Researcher: The target is UPF0235 protein SLG_03290 from Alphaproteobacteria, and the site spans strands, helices and adjoining loops. The binder is a nanobody, numbered sequentially along its chain.

Target sequence: MPVRRDGADLMLAVRLTPRAARERIGSTFADAHGQRWLQVSVTAPPDKGRANAALIALLARRLRLPQSSILLETGDTNRLKRLRLTGADPGAEESLRDIAGQERSTA

Starting nanobody: QLQLVESGGGLVQPGGSLRLSCEASGFTFSSNHMAWYRQAPGKQRELVAFIYPGGRINYADSVKGRFTISRDNAKNTVYLQMNSLRPEDTAIYYCAKQQTVSLGVQRNYWGKGTPVTVSS

Modeller: All structures and binding outcomes here are computed predictions, with no measurement behind them. The nanobody meets the site through CDR2, CDR3 and part of its framework.

Researcher: In CDR3, V105 rests against target A53 and L72. What does V105N do?

Modeller: Predicted affinity is lower, so the start remains the incumbent, our best design so far. The candidate has no reliable pose, probably because a polar amide suits these nonpolar neighbours poorly.

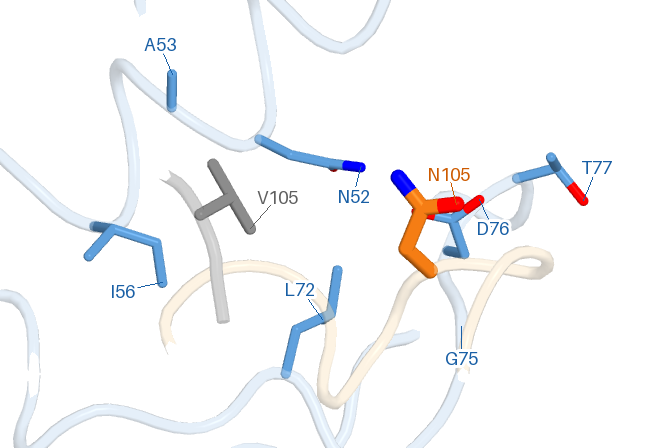
V105N overlaid on the earlier pose near target A53 and L72, with the old side chain gray, the new orange and target residues blue. Only one of the repeated predictions is pictured each time, with dashes for its possible hydrogen bonds; the text follows the consensus of the predictions, so the two can differ.

Researcher: N108, also in CDR3, lies against target L71. What about N108L?

Modeller: The modelled interface improves greatly, making this the incumbent. L108 still touches target L71, and binder R107 gains contact with target L72. Leucine likely gives L71 a better hydrophobic partner.

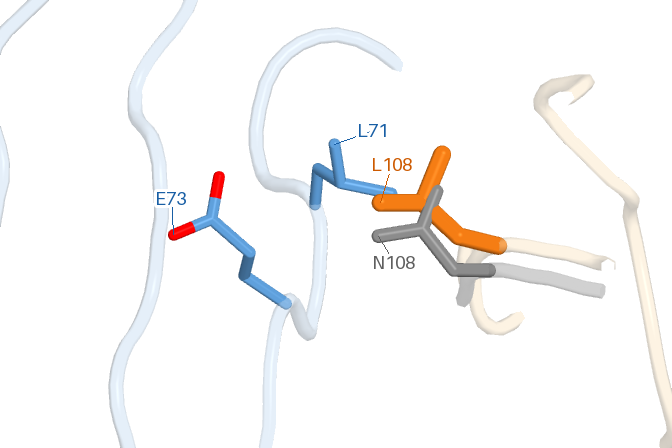
N108L beside target L71 and E73.

Researcher: And Y52N+L108V? Y52 in CDR2 grazes target D9 and T86, while L108 meets target L71.

Modeller: Predicted affinity is much lower, and the placement becomes uncertain. Valine may be too short for target L71, though losing the aromatic ring could also matter.

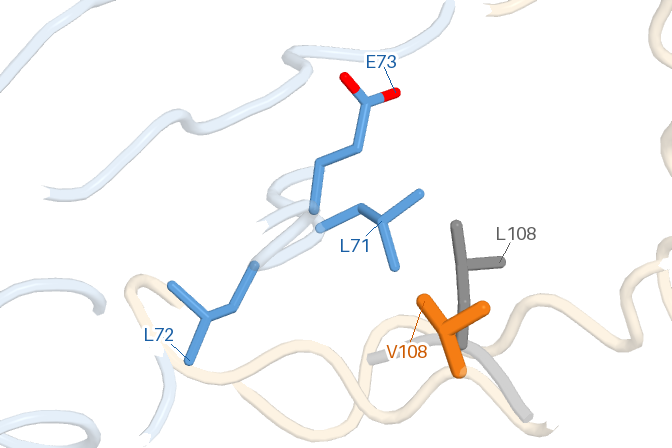
L108V overlaid on the earlier pose near target L71, L72 and E73.

Researcher: F50 contacts target L71 and R84, Y59 brushes target G7, and L103 lies on target R50 and A53. How does F50K+Y59K+L103I fare?

Modeller: The modelled interface deteriorates sharply, leaving no dependable pose. Lysine at 50 might be repelled by target R84, but the three changes cannot be separated.

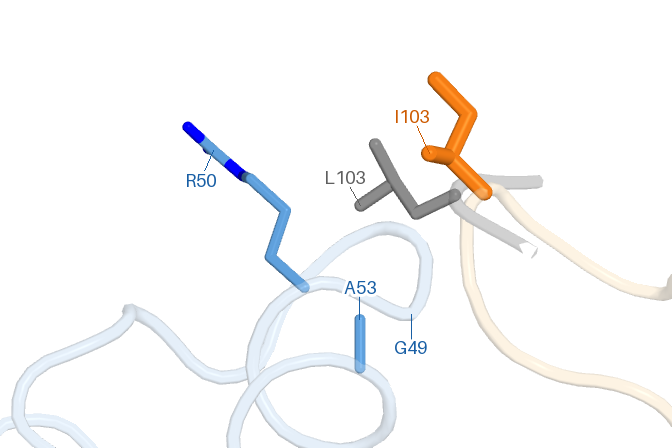
L103I beside target G49, R50 and A53.

Researcher: Consider Y52F+R107S. Y52 skims target D9 and T86; R107 touches target L72 and forms a salt bridge with target D76.

Modeller: Predicted affinity is higher, and both changes carry forward. F52 has no steady contact, while S107 hydrogen-bonds to the target L72 backbone. Binder Q44 now packs against target R82, binder D61 gains a backbone hydrogen bond to target D6 despite their like charges, and binder F50 leaves target R84. Either change could be responsible.

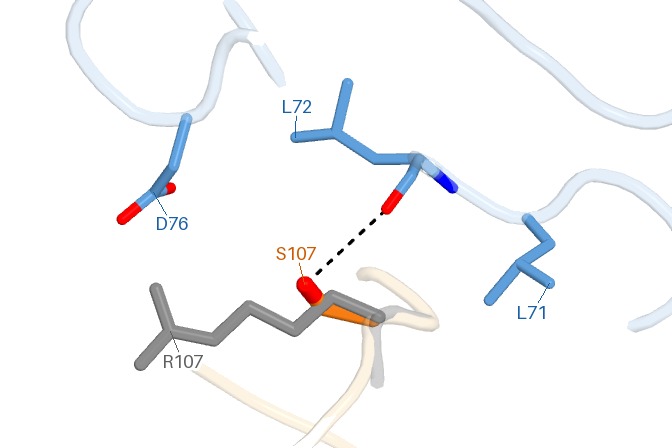
R107S beside target L71, L72 and D76.

Researcher: Q106 touches target S68 and L71 and pairs backbones with target L72; L108 contacts target L71 and E73. What of Q106Y+L108V?

Modeller: This candidate has far lower predicted affinity and cannot be placed reliably. Added bulk at 106 or lost reach at 108 may disturb the fit around target L71.

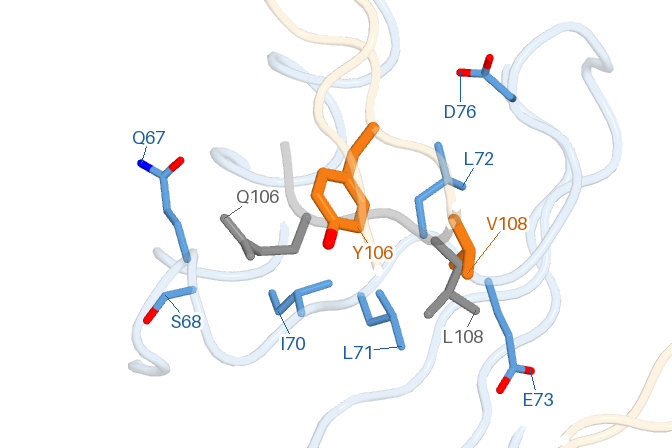
Q106Y+L108V overlaid on the earlier pose near target S68, L71 and E73.

Researcher: L103G+Q106N+L108R alters those same two residues, plus the leucine against target R50 and A53. What happens?

Modeller: The modelled interface deteriorates severely, with no convincing pose. Charge beside target L71 is a plausible cause, though it is not isolated here.

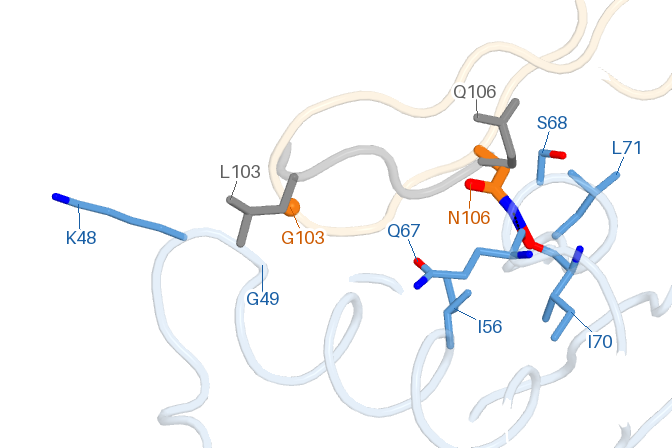
Q106N and L103G near target G49, S68 and L71.

Researcher: S107 hydrogen-bonds to the target L72 backbone. What if S107R restores arginine?

Modeller: Predicted affinity is lower, so serine stays. Arginine regains contact with target L72 and the salt bridge to target D76, but these apparently do not repay the lost hydrogen bond in this setting.

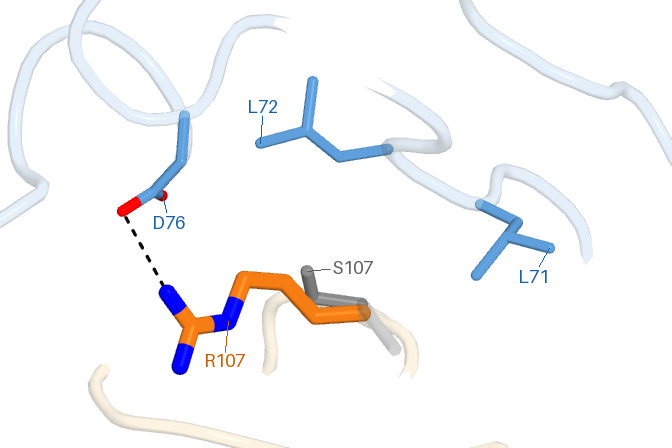
S107R beside target L71, L72 and D76.

Researcher: And S107N, replacing that same backbone-bonded serine?

Modeller: Predicted affinity is about unchanged, and the incumbent stays. N107 hydrogen-bonds to target D76 instead, perhaps an even trade.

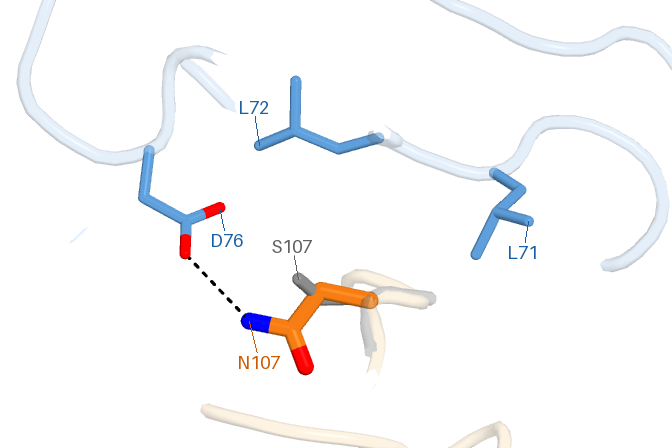
N107 from S107N, beside target L71, L72 and D76.

Researcher: In CDR2, N58 hydrogen-bonds to target D9 and the target A8 backbone. How does N58Y do?

Modeller: Predicted affinity is much lower, and no trustworthy pose emerges. The large ring probably cannot reproduce the compact amide's hydrogen bonds.

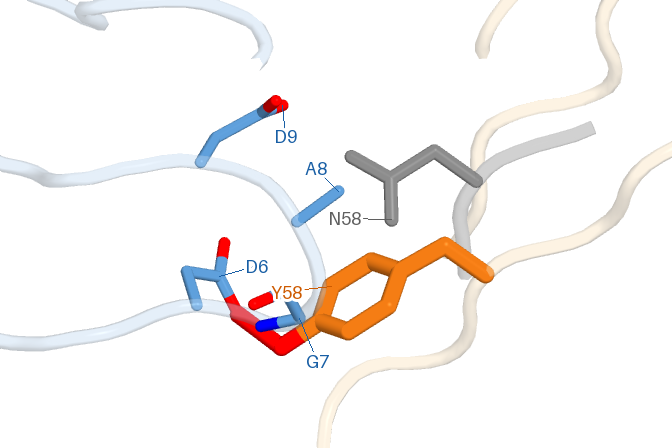
N58Y beside target D6, G7, A8 and D9.

Researcher: What about L103D+Q106Y? L103 rests on target R50 and A53, and Q106 on target S68 and L71.

Modeller: The modelled interface deteriorates. D103 only grazes target A53. Y106 keeps the backbone bond to target L72 but lies against target Q67 and S68, so leaving L71 may contribute.

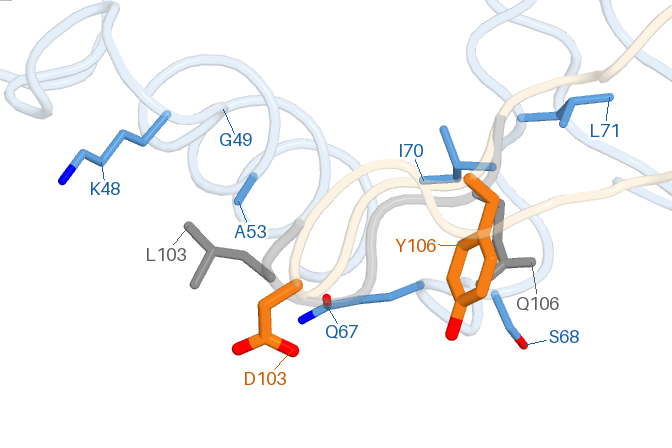
L103D+Q106Y near target A53, Q67, S68 and L71.

Researcher: Q98 and Q106 both touch target L71. What does Q98F+Q106N give?

Modeller: Much lower predicted affinity. Yet both still touch target L71, N106 keeps the backbone pairing and adds a hydrogen bond to the target S68 backbone, and binder F50 regains target R84. The contacts do not explain the loss.

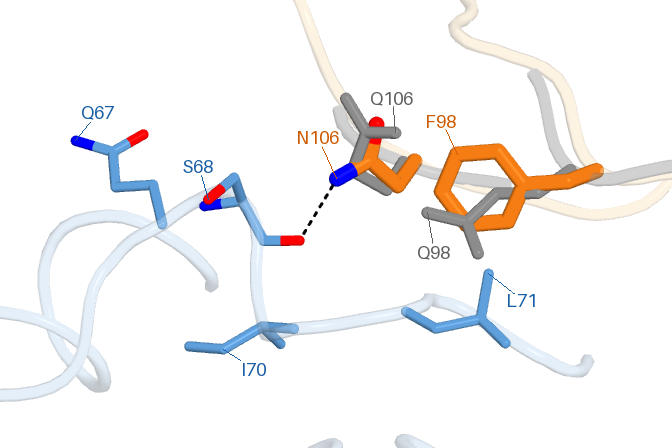
Q98F+Q106N near target S68, I70 and L71.

Researcher: V105 sits among target N52, A53, I56 and L72, with Q106 along target S68, L71 and L72. How about V105A+Q106N?

Modeller: The modelled interface deteriorates greatly, and the pose is unresolved. Alanine may underfill valine's hydrophobic niche, although the shorter side chain at 106 could share the blame.

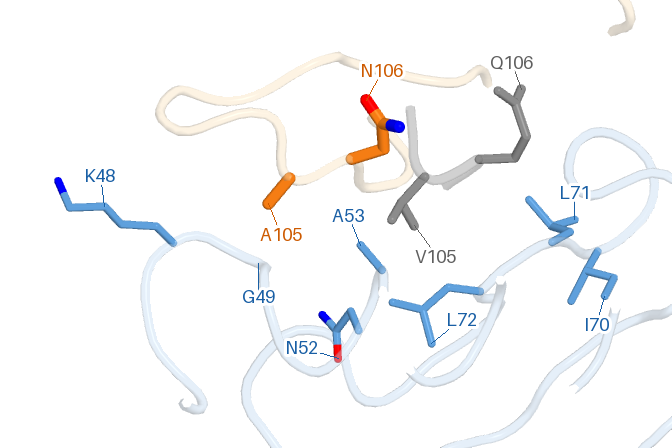
V105A+Q106N overlaid on the earlier pose near target N52, A53, L71 and L72.

Researcher: S107G removes the side chain of the serine bonded to the target L72 backbone. What follows?

Modeller: The modelled interface holds roughly level, and the incumbent is retained. G107 only brushes target L71 and L72, suggesting that serine's hydrogen bond is dispensable.

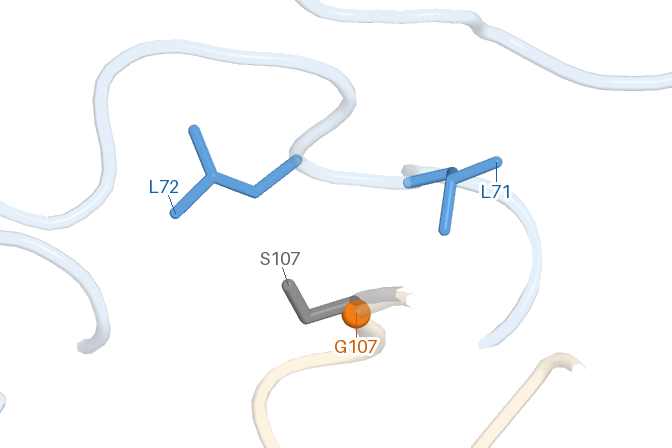
S107G beside target L71 and L72.

Researcher: Take P53S+L103G+S107R. Binder P53 has no steady contact, L103 touches target R50 and A53, and S107 bonds to target L72.

Modeller: The modelled interface improves, and this candidate becomes the incumbent. S53 makes no steady contact, G103 skims target A53, R107 bridges to target D76, and binder F52 gains target T86. Since S107R alone was unfavourable, the other changes may let the loops settle differently, but neither is isolated.

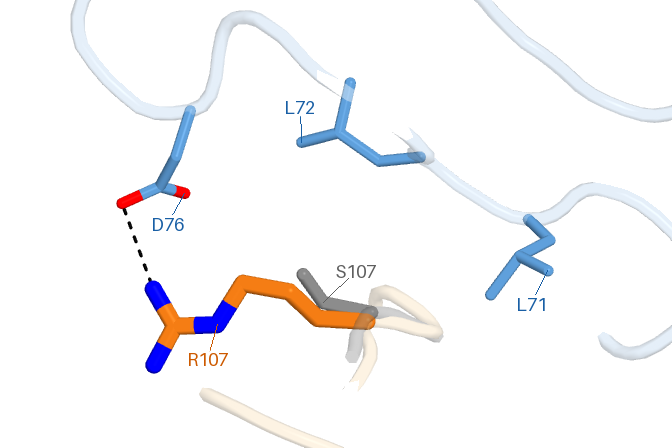
S107R near target L71, L72 and D76.

Researcher: L108 lies against target L71. What does L108R do alone?

Modeller: Predicted affinity is far lower, with no reliable placement. A long, charged side chain likely spoils the leucine-to-leucine contact.

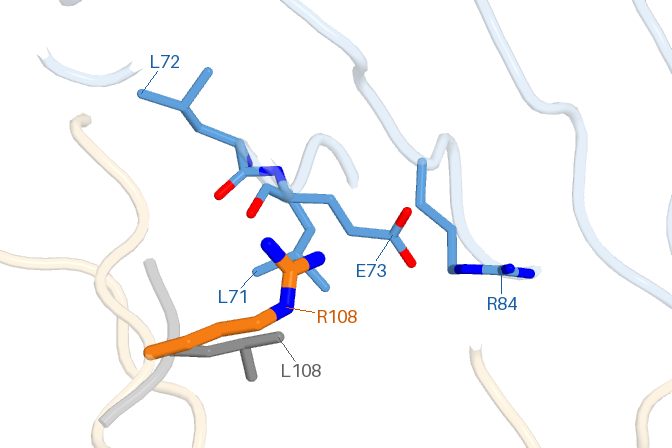
L108R overlaid on the earlier pose near target L71, E73 and R84.

Researcher: And Q106H+R107E+L108F? Q106 and L108 share target L71, while R107 pairs with target D76.

Modeller: The modelled interface deteriorates steeply, and no clear pose remains. Glutamate could be repelled by target D76, and either new ring might crowd target L71.

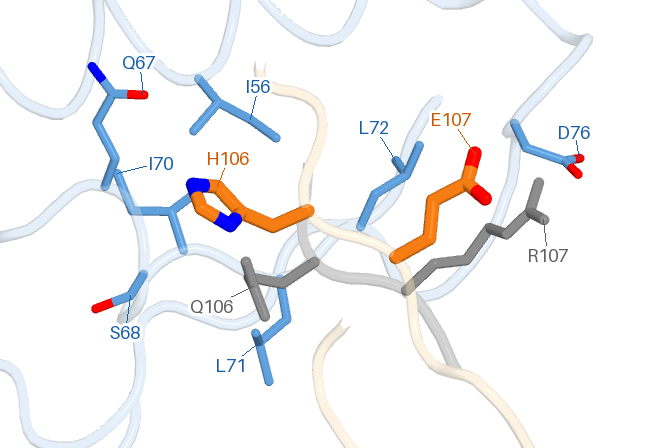
Q106H and R107E near target S68, L71, L72 and D76.

Researcher: F50 and L108 touch target L71, and F52 touches target T86. How does F50I+F52L+L108E fare?

Modeller: Predicted affinity is much lower, and the binding position is uncertain. Removing two aromatic rings may cost packing, and glutamate is probably a poor neighbour for target L71.

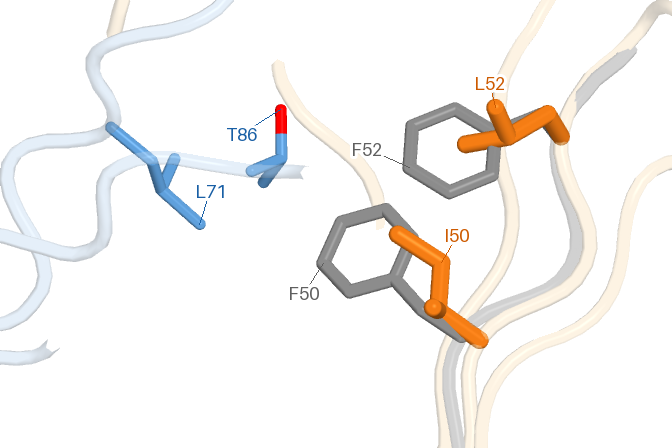
F50I and F52L overlaid on the earlier pose near target L71 and T86.

Researcher: Q106 contacts target S68 and L71, with its backbone bonded to target L72. What about Q106L?

Modeller: The modelled interface deteriorates greatly, although L106 keeps those contacts. Elsewhere, binder D61 loses hydrogen bonds to target D6 and G7, while binder N58 gains one to the target A8 backbone. The nanobody may shift, but the local contacts offer no explanation.

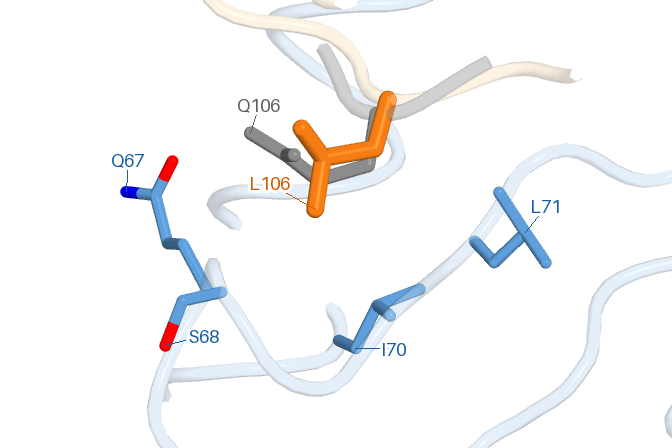
Q106L beside target Q67, S68, I70 and L71.

Researcher: Which design comes out best overall?

Modeller: The incumbent carrying Y52F+P53S+L103G+N108L, with arginine back at 107. Its predicted affinity is far higher than the start's, and its interface is modelled with moderate confidence.

Its sequence: QLQLVESGGGLVQPGGSLRLSCEASGFTFSSNHMAWYRQAPGKQRELVAFIFSGGRINYADSVKGRFTISRDNAKNTVYLQMNSLRPEDTAIYYCAKQQTVSGGVQRLYWGKGTPVTVSS

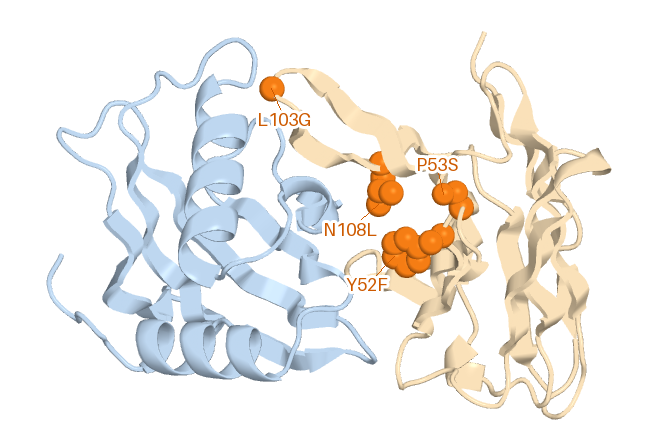
The final complex, with the target pale blue, the binder pale orange and side chains that differ from the start as orange spheres.

Researcher: What does this target want from a binder?

Modeller: The predictions favour surrounding target L71 with binder F50, Q98, Q106 and L108, with leucine at 108 giving the clearest gain. They also favour hydrophobic valine at 105, glutamine at 106 with its backbone paired to target L72, and compact asparagine at 58 bonding to target D9. Framework Y37, Q44, L47 and D61 meet target E73, R82, R84 and D6 respectively, though no candidate varies them.

Binder position 107 is more forgiving: serine, asparagine and glycine perform similarly, and arginine's value seems to depend on its surroundings. Position 103 can do without a large side chain.

The predictions argue against arginine at 108, and probably any charge there, as well as a polar amide at 105, a bulky ring at 58 and replacing glutamine at 106, even when its contacts appear preserved.